User: The target is a DUF2285 domain-containing protein from Alphaproteobacteria: MTDYDRQHLKLYARLLDAEADDAPLADIVKILFGIDADAEPERAHKLHAGHLGRAHWMAENGYRNLIAG
The starting nanobody is: QVQLQESGGGLVQAGGSLRLSCAASGRTFGTVAMGWFRQAPGKEREFVATIFLRGRRTYYTDSVKGRFTISRDNAKNTVYLQMNSLKPDDTAVYYCAAIPLNPDSDDEDFGDQYWGQGTQVTVSS

Computed backbone of the complex, before any changes:
């Protein structure tokens, strides 16, 4: 777990909640990253997939209670 | 390093089906997500579908929901895009993309996104 992770635990929790709620990708990236997925589709996908993938990794590697929230 | 090779493109009549494949090799630290983008002539590359490799959650752009299905075969390190009910508007070069996880990354870039070279899909009326 890095210092970036410690500063973004709330973001990771919100990404996991949005995934559990089946929220549309465009809504997720607009609300959490301030990105219009139609205008910046590659950046939106990279940020969403990178951060959500990080959140899952942390949940599976002993950090679940820090991001379950 | 991840190398991506797409296959399965071709010419198909409207209403037809194609299945694209993306084989990943050389993977380090694991890939967290793989997906498909497409680029029609004169347009920007647009998101089509993604699959997370842990948990198997999928995401689709609205124009392909119900028609396209992304899936994976972990044993072969391969992701598929099953494309049904194809329309002329689906004509594009389709690119496979992979998002790696760097466990030591200390910023919002958790590693560069990797791209295949693309496969042409042409849907005739």
């Amino acid at each position: 777990m890095t210092d970036y992770d410690r500063q973004h635990l709330k973001l990771y929790a919100r990404l996991l909640d949005a995934e559990a709620d089946d929220a549309p990708l465009a809504d997720i990236v607009k609300i959490l990253f301030g990105i219009d997925a139609d205008a910046e589709p590659e950046r939106a996908h990279k940020l969403h997939a990178g951060h959500l993938g990080r959140a899952h990794w942390m949940a599976e590697n002993g950090y679940r209670n820090l991001i379950a929230g | 390093q991840v190398q991506l090779q797409e296959s399965g493109g071709g010419l198909v009549q409207a209403g037809g089906s194609l299945r694209l494949s993306c084989a990943a090799s050389g993977r380090t630290f694991g890939t967290v997500a793989m997906g498909w983008f497409r680029q029609a002539p004169g347009k920007e590359r647009e998101f089509v579908a993604t699959i997370f490799l842990r948990g198997r959650r999928t995401y689709y752009t609205d124009s392909v929901k119900g028609r396209f299905t992304i899936s994976r075969d972990n044993a072969k390190n391969t992701v598929y895009l099953q494309m049904n009910s194809l329309k002329p508007d689906d004509t594009a070069v389709y690119y496979c993309a992979a998002i790696p996880l760097n466990p030591d990354s200390d910023d919002e870039d958790f590693g560069d996104q990797y791209w295949g070279q693309g496969t042409q899909v042409t849907v005739s009326s």
How does it sit?

Advisor: All structures and binding effects here are computed, and none comes from an experiment. Numbering runs sequentially along each chain, without an antibody scheme.

The nanobody lies against a mostly helical surface. In CDR2, F52 rests on target H48, A49 and L52, Y59 on target L25 and H48, and T50 hydrogen-bonds to target H45. Binder R54 and R57 form salt bridges with target E60 and D22. CDR3 covers target Y4, K46, R54 and W57, while the framework meets target E42 and H45.

User: What happens with N102S, D104Y and D107N in CDR3?

Advisor: Predicted binding is about unchanged, so the start remains the reference. The old residues only graze target R54, T2 and Y4, and their replacements gain no firm contact.

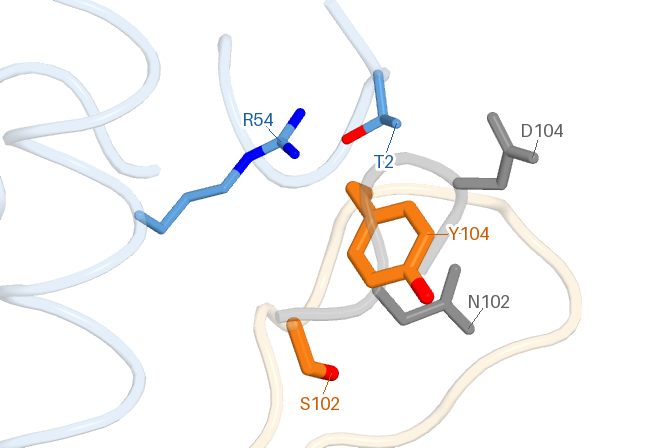
Binder edits D104Y and N102S near target T2 and R54, with old side chains gray, new ones orange and target residues blue. Throughout, dashed lines are the polar contacts of just the one model drawn; the description keeps to bonds found in a majority of the models.

User: And E108D?

Advisor: It ranks about the same and is not kept. The shorter CDR3 acid gives up close contact with target Y4 and L47, which suggests that this contact matters little.

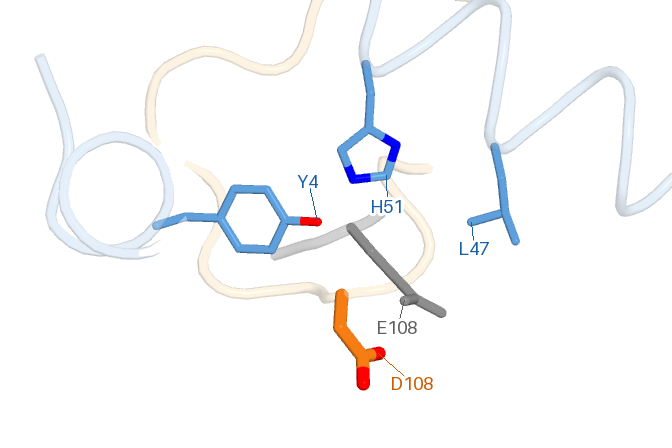
Binder E108D beside target Y4, L47 and H51.

User: What about G55N, R57K and N102L?

Advisor: This candidate is a far better predicted binder and becomes the reference. In CDR2, glycine had no steady contact, whereas the N55 amide hydrogen-bonds to target E19 and H56. Binder F52 and R54 now reach H56 too. K57 keeps the bridge to target D22 but loses a hydrogen bond to the E19 backbone, and the L102 backbone bonds to target R54. The new polar links plausibly help, though no edit is isolated.

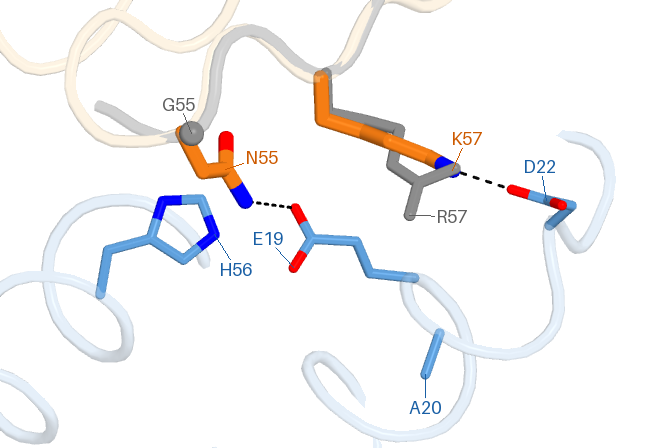
Binder R57K and G55N with target E19, A20, D22 and H56.

User: How do F52W and R54Y fare?

Advisor: The candidate ranks far lower, with no reliable placement on the target. In the reference, F52 fits among target H48, A49, L52, G53 and H56, and binder R54 pairs with target E60. Tryptophan may be too bulky, and tyrosine lacks the charge.

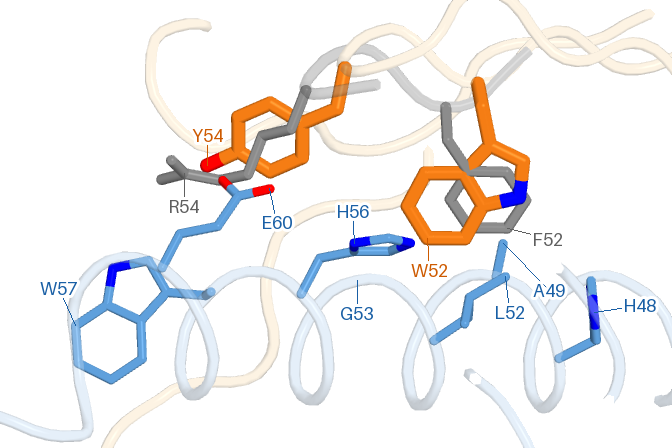
Binder F52W and R54Y with target H48, A49, L52, G53, H56, W57 and E60.

User: And F52R with R54N?

Advisor: Predicted binding is far weaker. R52 finds a salt bridge with target E19, but of the ring's contacts it keeps only target L52. N54 merely brushes target H56 and E60. The new bridge apparently cannot repay the lost packing and E60 pairing.

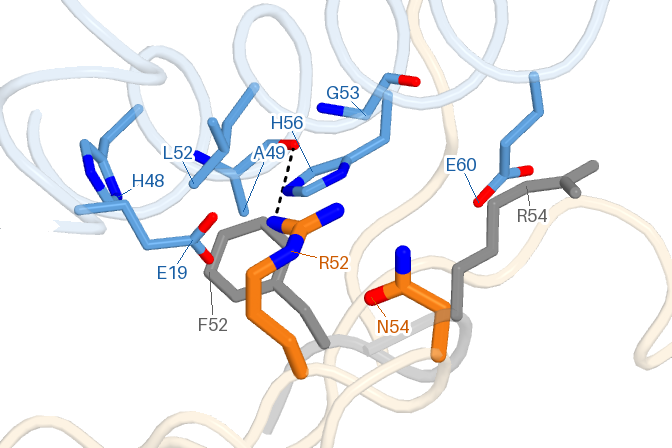
Binder F52R and R54N with target E19, H48, A49, L52, G53, H56 and E60.

User: What do Y59D and D106N do?

Advisor: The predicted effect is negative. Tyrosine covers target L25, H48 and L52, while the short, charged aspartate hardly reaches L25 and H45. Binder position 106 skims target Y4 either way, so losing the ring is the likelier cause.

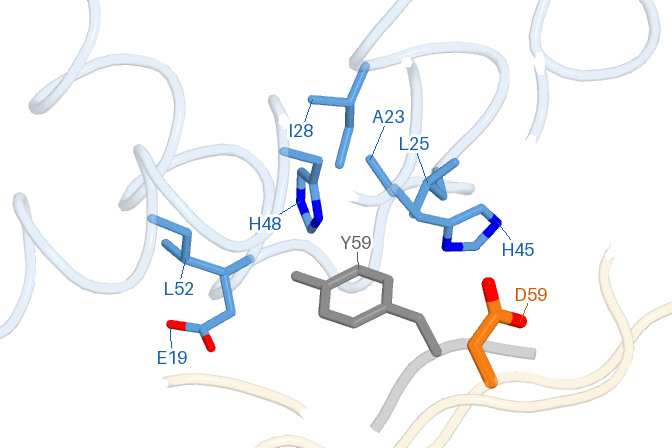
Binder Y59D among target E19, A23, L25, I28, H45, H48 and L52.

User: What about L102F alone?

Advisor: It is predicted to bind more tightly and becomes the reference. Leucine offered a backbone hydrogen bond to target R54, whereas phenylalanine lies against that arginine. A flat ring suits arginine's flat, charged end, which may explain the gain.

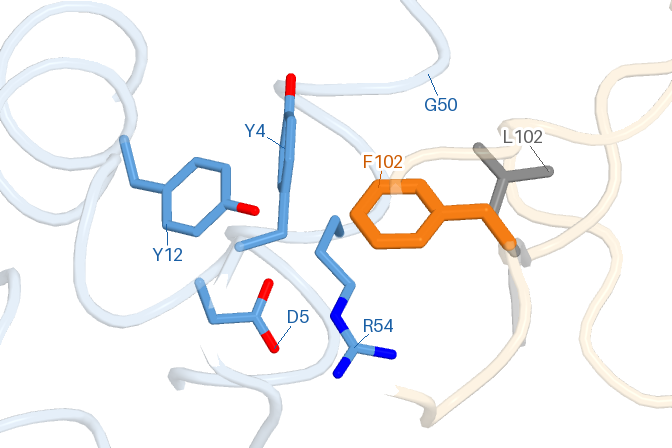
Binder L102F with target Y4, D5, Y12, G50 and R54.

User: And V32Y in CDR1?

Advisor: It is a far poorer predicted binder. Tyrosine keeps valine's contact with target G53 and adds W57, but binder R54 loses its hold on target H56 and W57. The larger side chain probably crowds its neighbor out.

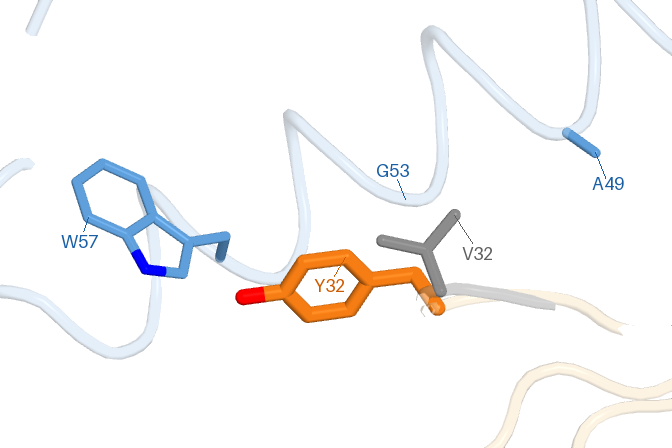
Binder V32Y against target A49, G53 and W57.

User: How does P103L fare?

Advisor: It ranks lower. Proline only grazes target T2 and R54, and leucine sits more closely against that arginine, yet binder F110 leaves target Y4 and picks up G50. Proline's rigidity may help shape CDR3.

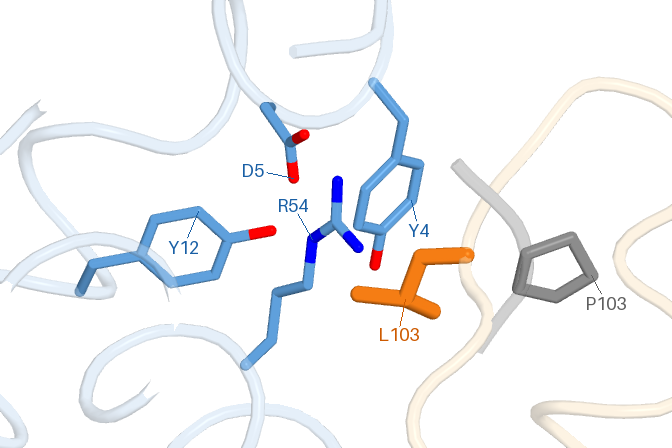
Binder P103L near target Y4, D5, Y12 and R54, with the old binder laid onto the new pose.

User: What about F52N and L101N?

Advisor: Predicted binding is far weaker, and no trustworthy pose emerges. Small polar amides replace both the ring on target A49 and L52 and the leucine on target R54 and W57. Either loss of hydrophobic surface could be responsible.

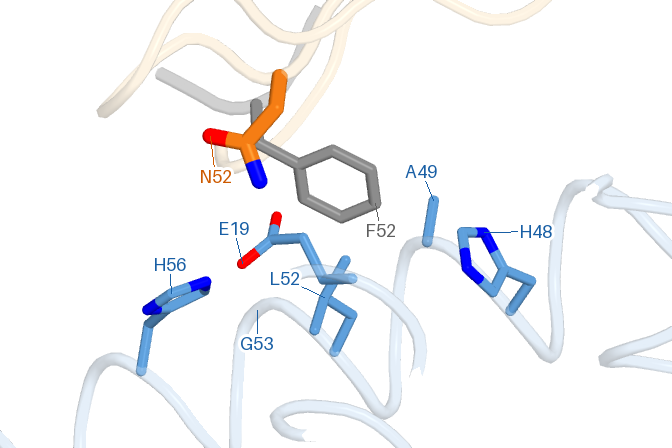
Binder F52N with target E19, H48, A49, L52, G53 and H56.

User: And K57R with I99V?

Advisor: The predicted effect is positive, and this becomes the reference. Arginine keeps lysine's contacts with target E19 and D22. In CDR3, the smaller valine retains target A49 but drops H45 and K46. These contacts do not explain the gain.

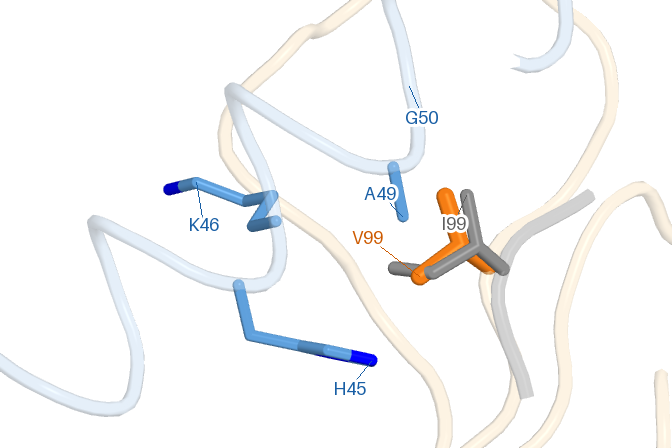
Binder I99V beside target H45, K46, A49 and G50.

User: What comes of R57K, L101D and S105W?

Advisor: This candidate is predicted to bind more weakly. K57 still bridges to target D22 and W105 gains target G50, but D101 loses leucine's contacts with target R54 and W57. That loss is a plausible cause, though R57K also undoes part of the last gain.

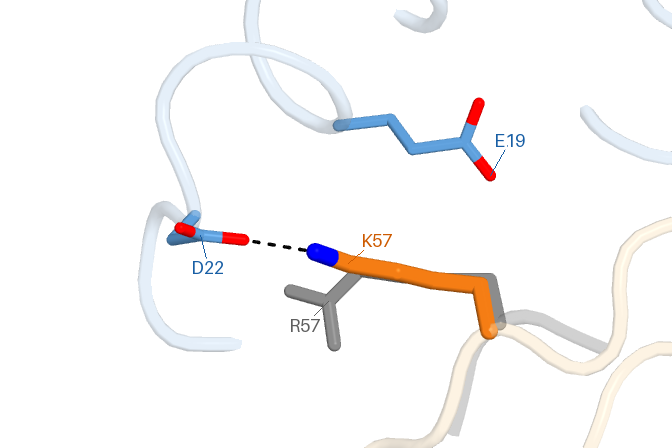
Binder R57K with target E19 and D22.

User: And F52L, N55S and Q113L?

Advisor: The candidate ranks far lower. Leucine at binder position 52 reaches only target A49 and L52. S55 still hydrogen-bonds to target E19 but no longer to H56. In CDR3, L113 touches target H45 and K46 but cannot make glutamine's hydrogen bonds to H45 and the E42 backbone. All three losses may contribute.

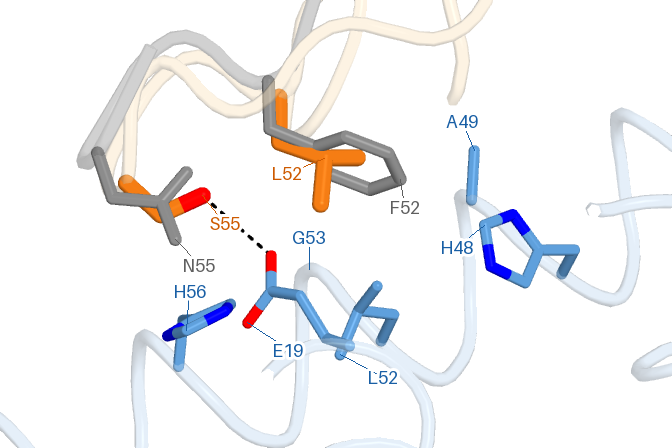
Binder F52L and N55S with target E19, H48, A49, L52, G53 and H56.

User: What about T50Q, F52G and R54W?

Advisor: The predicted effect is strongly negative, and the binder's placement is uncertain. The edits alter the hydrogen-bond partner of target H45, remove the central ring and take away the charge facing target E60, so their shares cannot be separated.

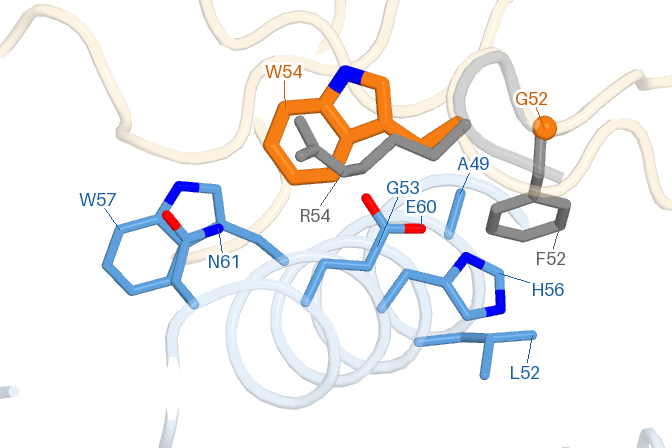
Binder R54W and F52G, laid onto the earlier design's pose, with target A49, L52, G53, H56, W57, E60 and N61.

User: How do F52I, F102L and S105W fare?

Advisor: They give a poorer predicted binder. I52 keeps just target A49 and L52. In this reference F102 covers target G50, H51 and R54, whereas leucine makes no lasting contact. W105 reaches G50 and H51 but apparently does not make up for two lost rings.

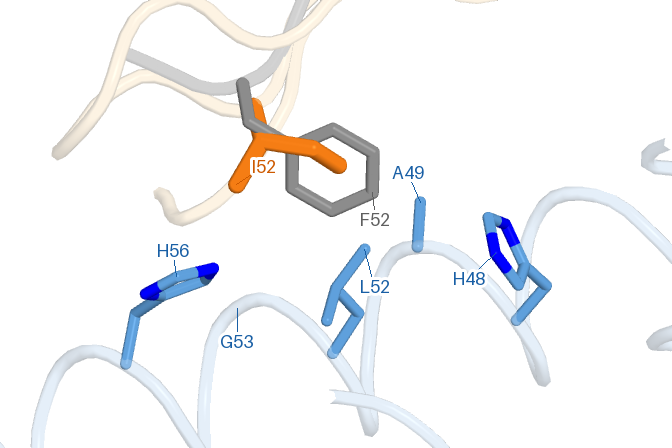
Binder F52I with target H48, A49, L52, G53 and H56.

User: And S105W by itself?

Advisor: The predicted effect is about neutral, and the reference stays. Serine and tryptophan both just brush target T2. This suggests that the accompanying edits drove the losses in the earlier W105 candidates.

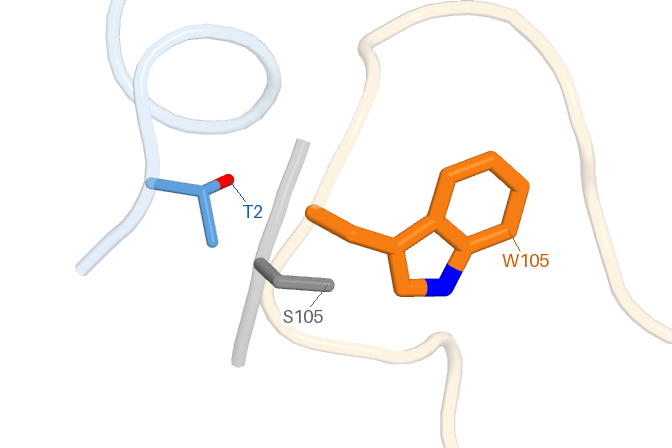
Binder S105W near target T2.

User: What about N55L, D104V and S105R?

Advisor: Predicted binding is far weaker. L55 touches target H56 but cannot hydrogen-bond to it or E19, and binder F52 and R54 lose H56. V104 gives up aspartate's salt bridge with target R54 and its bond to the M1 backbone, while R105 only skims target T2. Since position 104 tolerated tyrosine in the starting background, N55L is the stronger suspect, though it is not isolated.

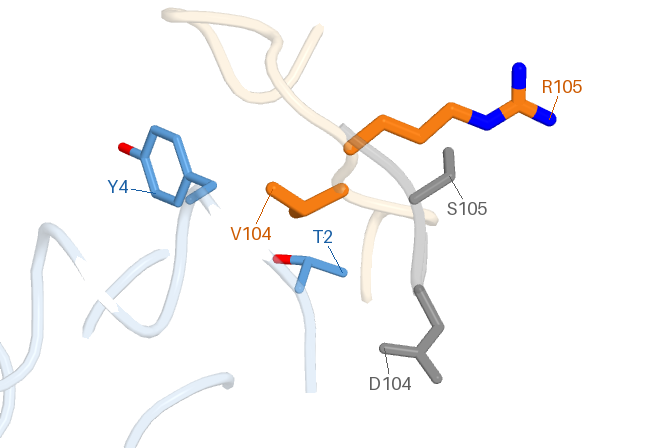
Binder D104V and S105R near target T2 and Y4, with the old binder laid onto the new pose.

User: Which design is best overall?

Advisor: The reference reached with K57R and I99V: QVQLQESGGGLVQAGGSLRLSCAASGRTFGTVAMGWFRQAPGKEREFVATIFLRNRRTYYTDSVKGRFTISRDNAKNTVYLQMNSLKPDDTAVYYCAAVPLFPDSDDEDFGDQYWGQGTQVTVSS
It differs from the start by G55N, I99V and N102F, ranks far higher and has a confidently predicted interface.

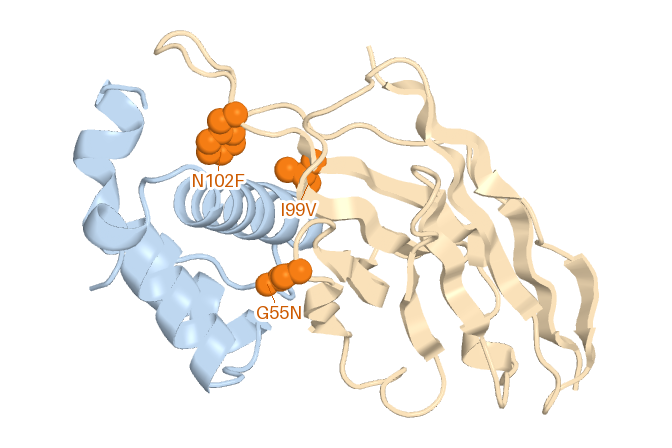
The final complex, with the target pale blue, the binder pale orange and side chains that differ from the start as orange spheres.

User: What does this target want from a binder?

Advisor: The predictions favor a CDR2 with an aromatic center and a polar rim. Binder F52 covers the target helix from H48 to H56, and Y59 lies on target L25 and H48. Around them, N55 hydrogen-bonds to target E19 and H56, while binder R54 and R57 supply positive charges for target E60 and D22. Every candidate replacing F52 ranks lower, although each carries other edits too.

In CDR3, they favor a ring at 102 against target R54, proline at 103 and probably leucine at 101 against target W57. Valine at 99 fares well alongside binder R57, and positions 105 and 108 tolerate some change.

They argue against a bulky residue at binder position 32, small polar or charged replacements for the hydrophobic contacts, and side chains at 55 or 113 that lose hydrogen bonds. An added contact seems to help only when its neighbors keep their main ones.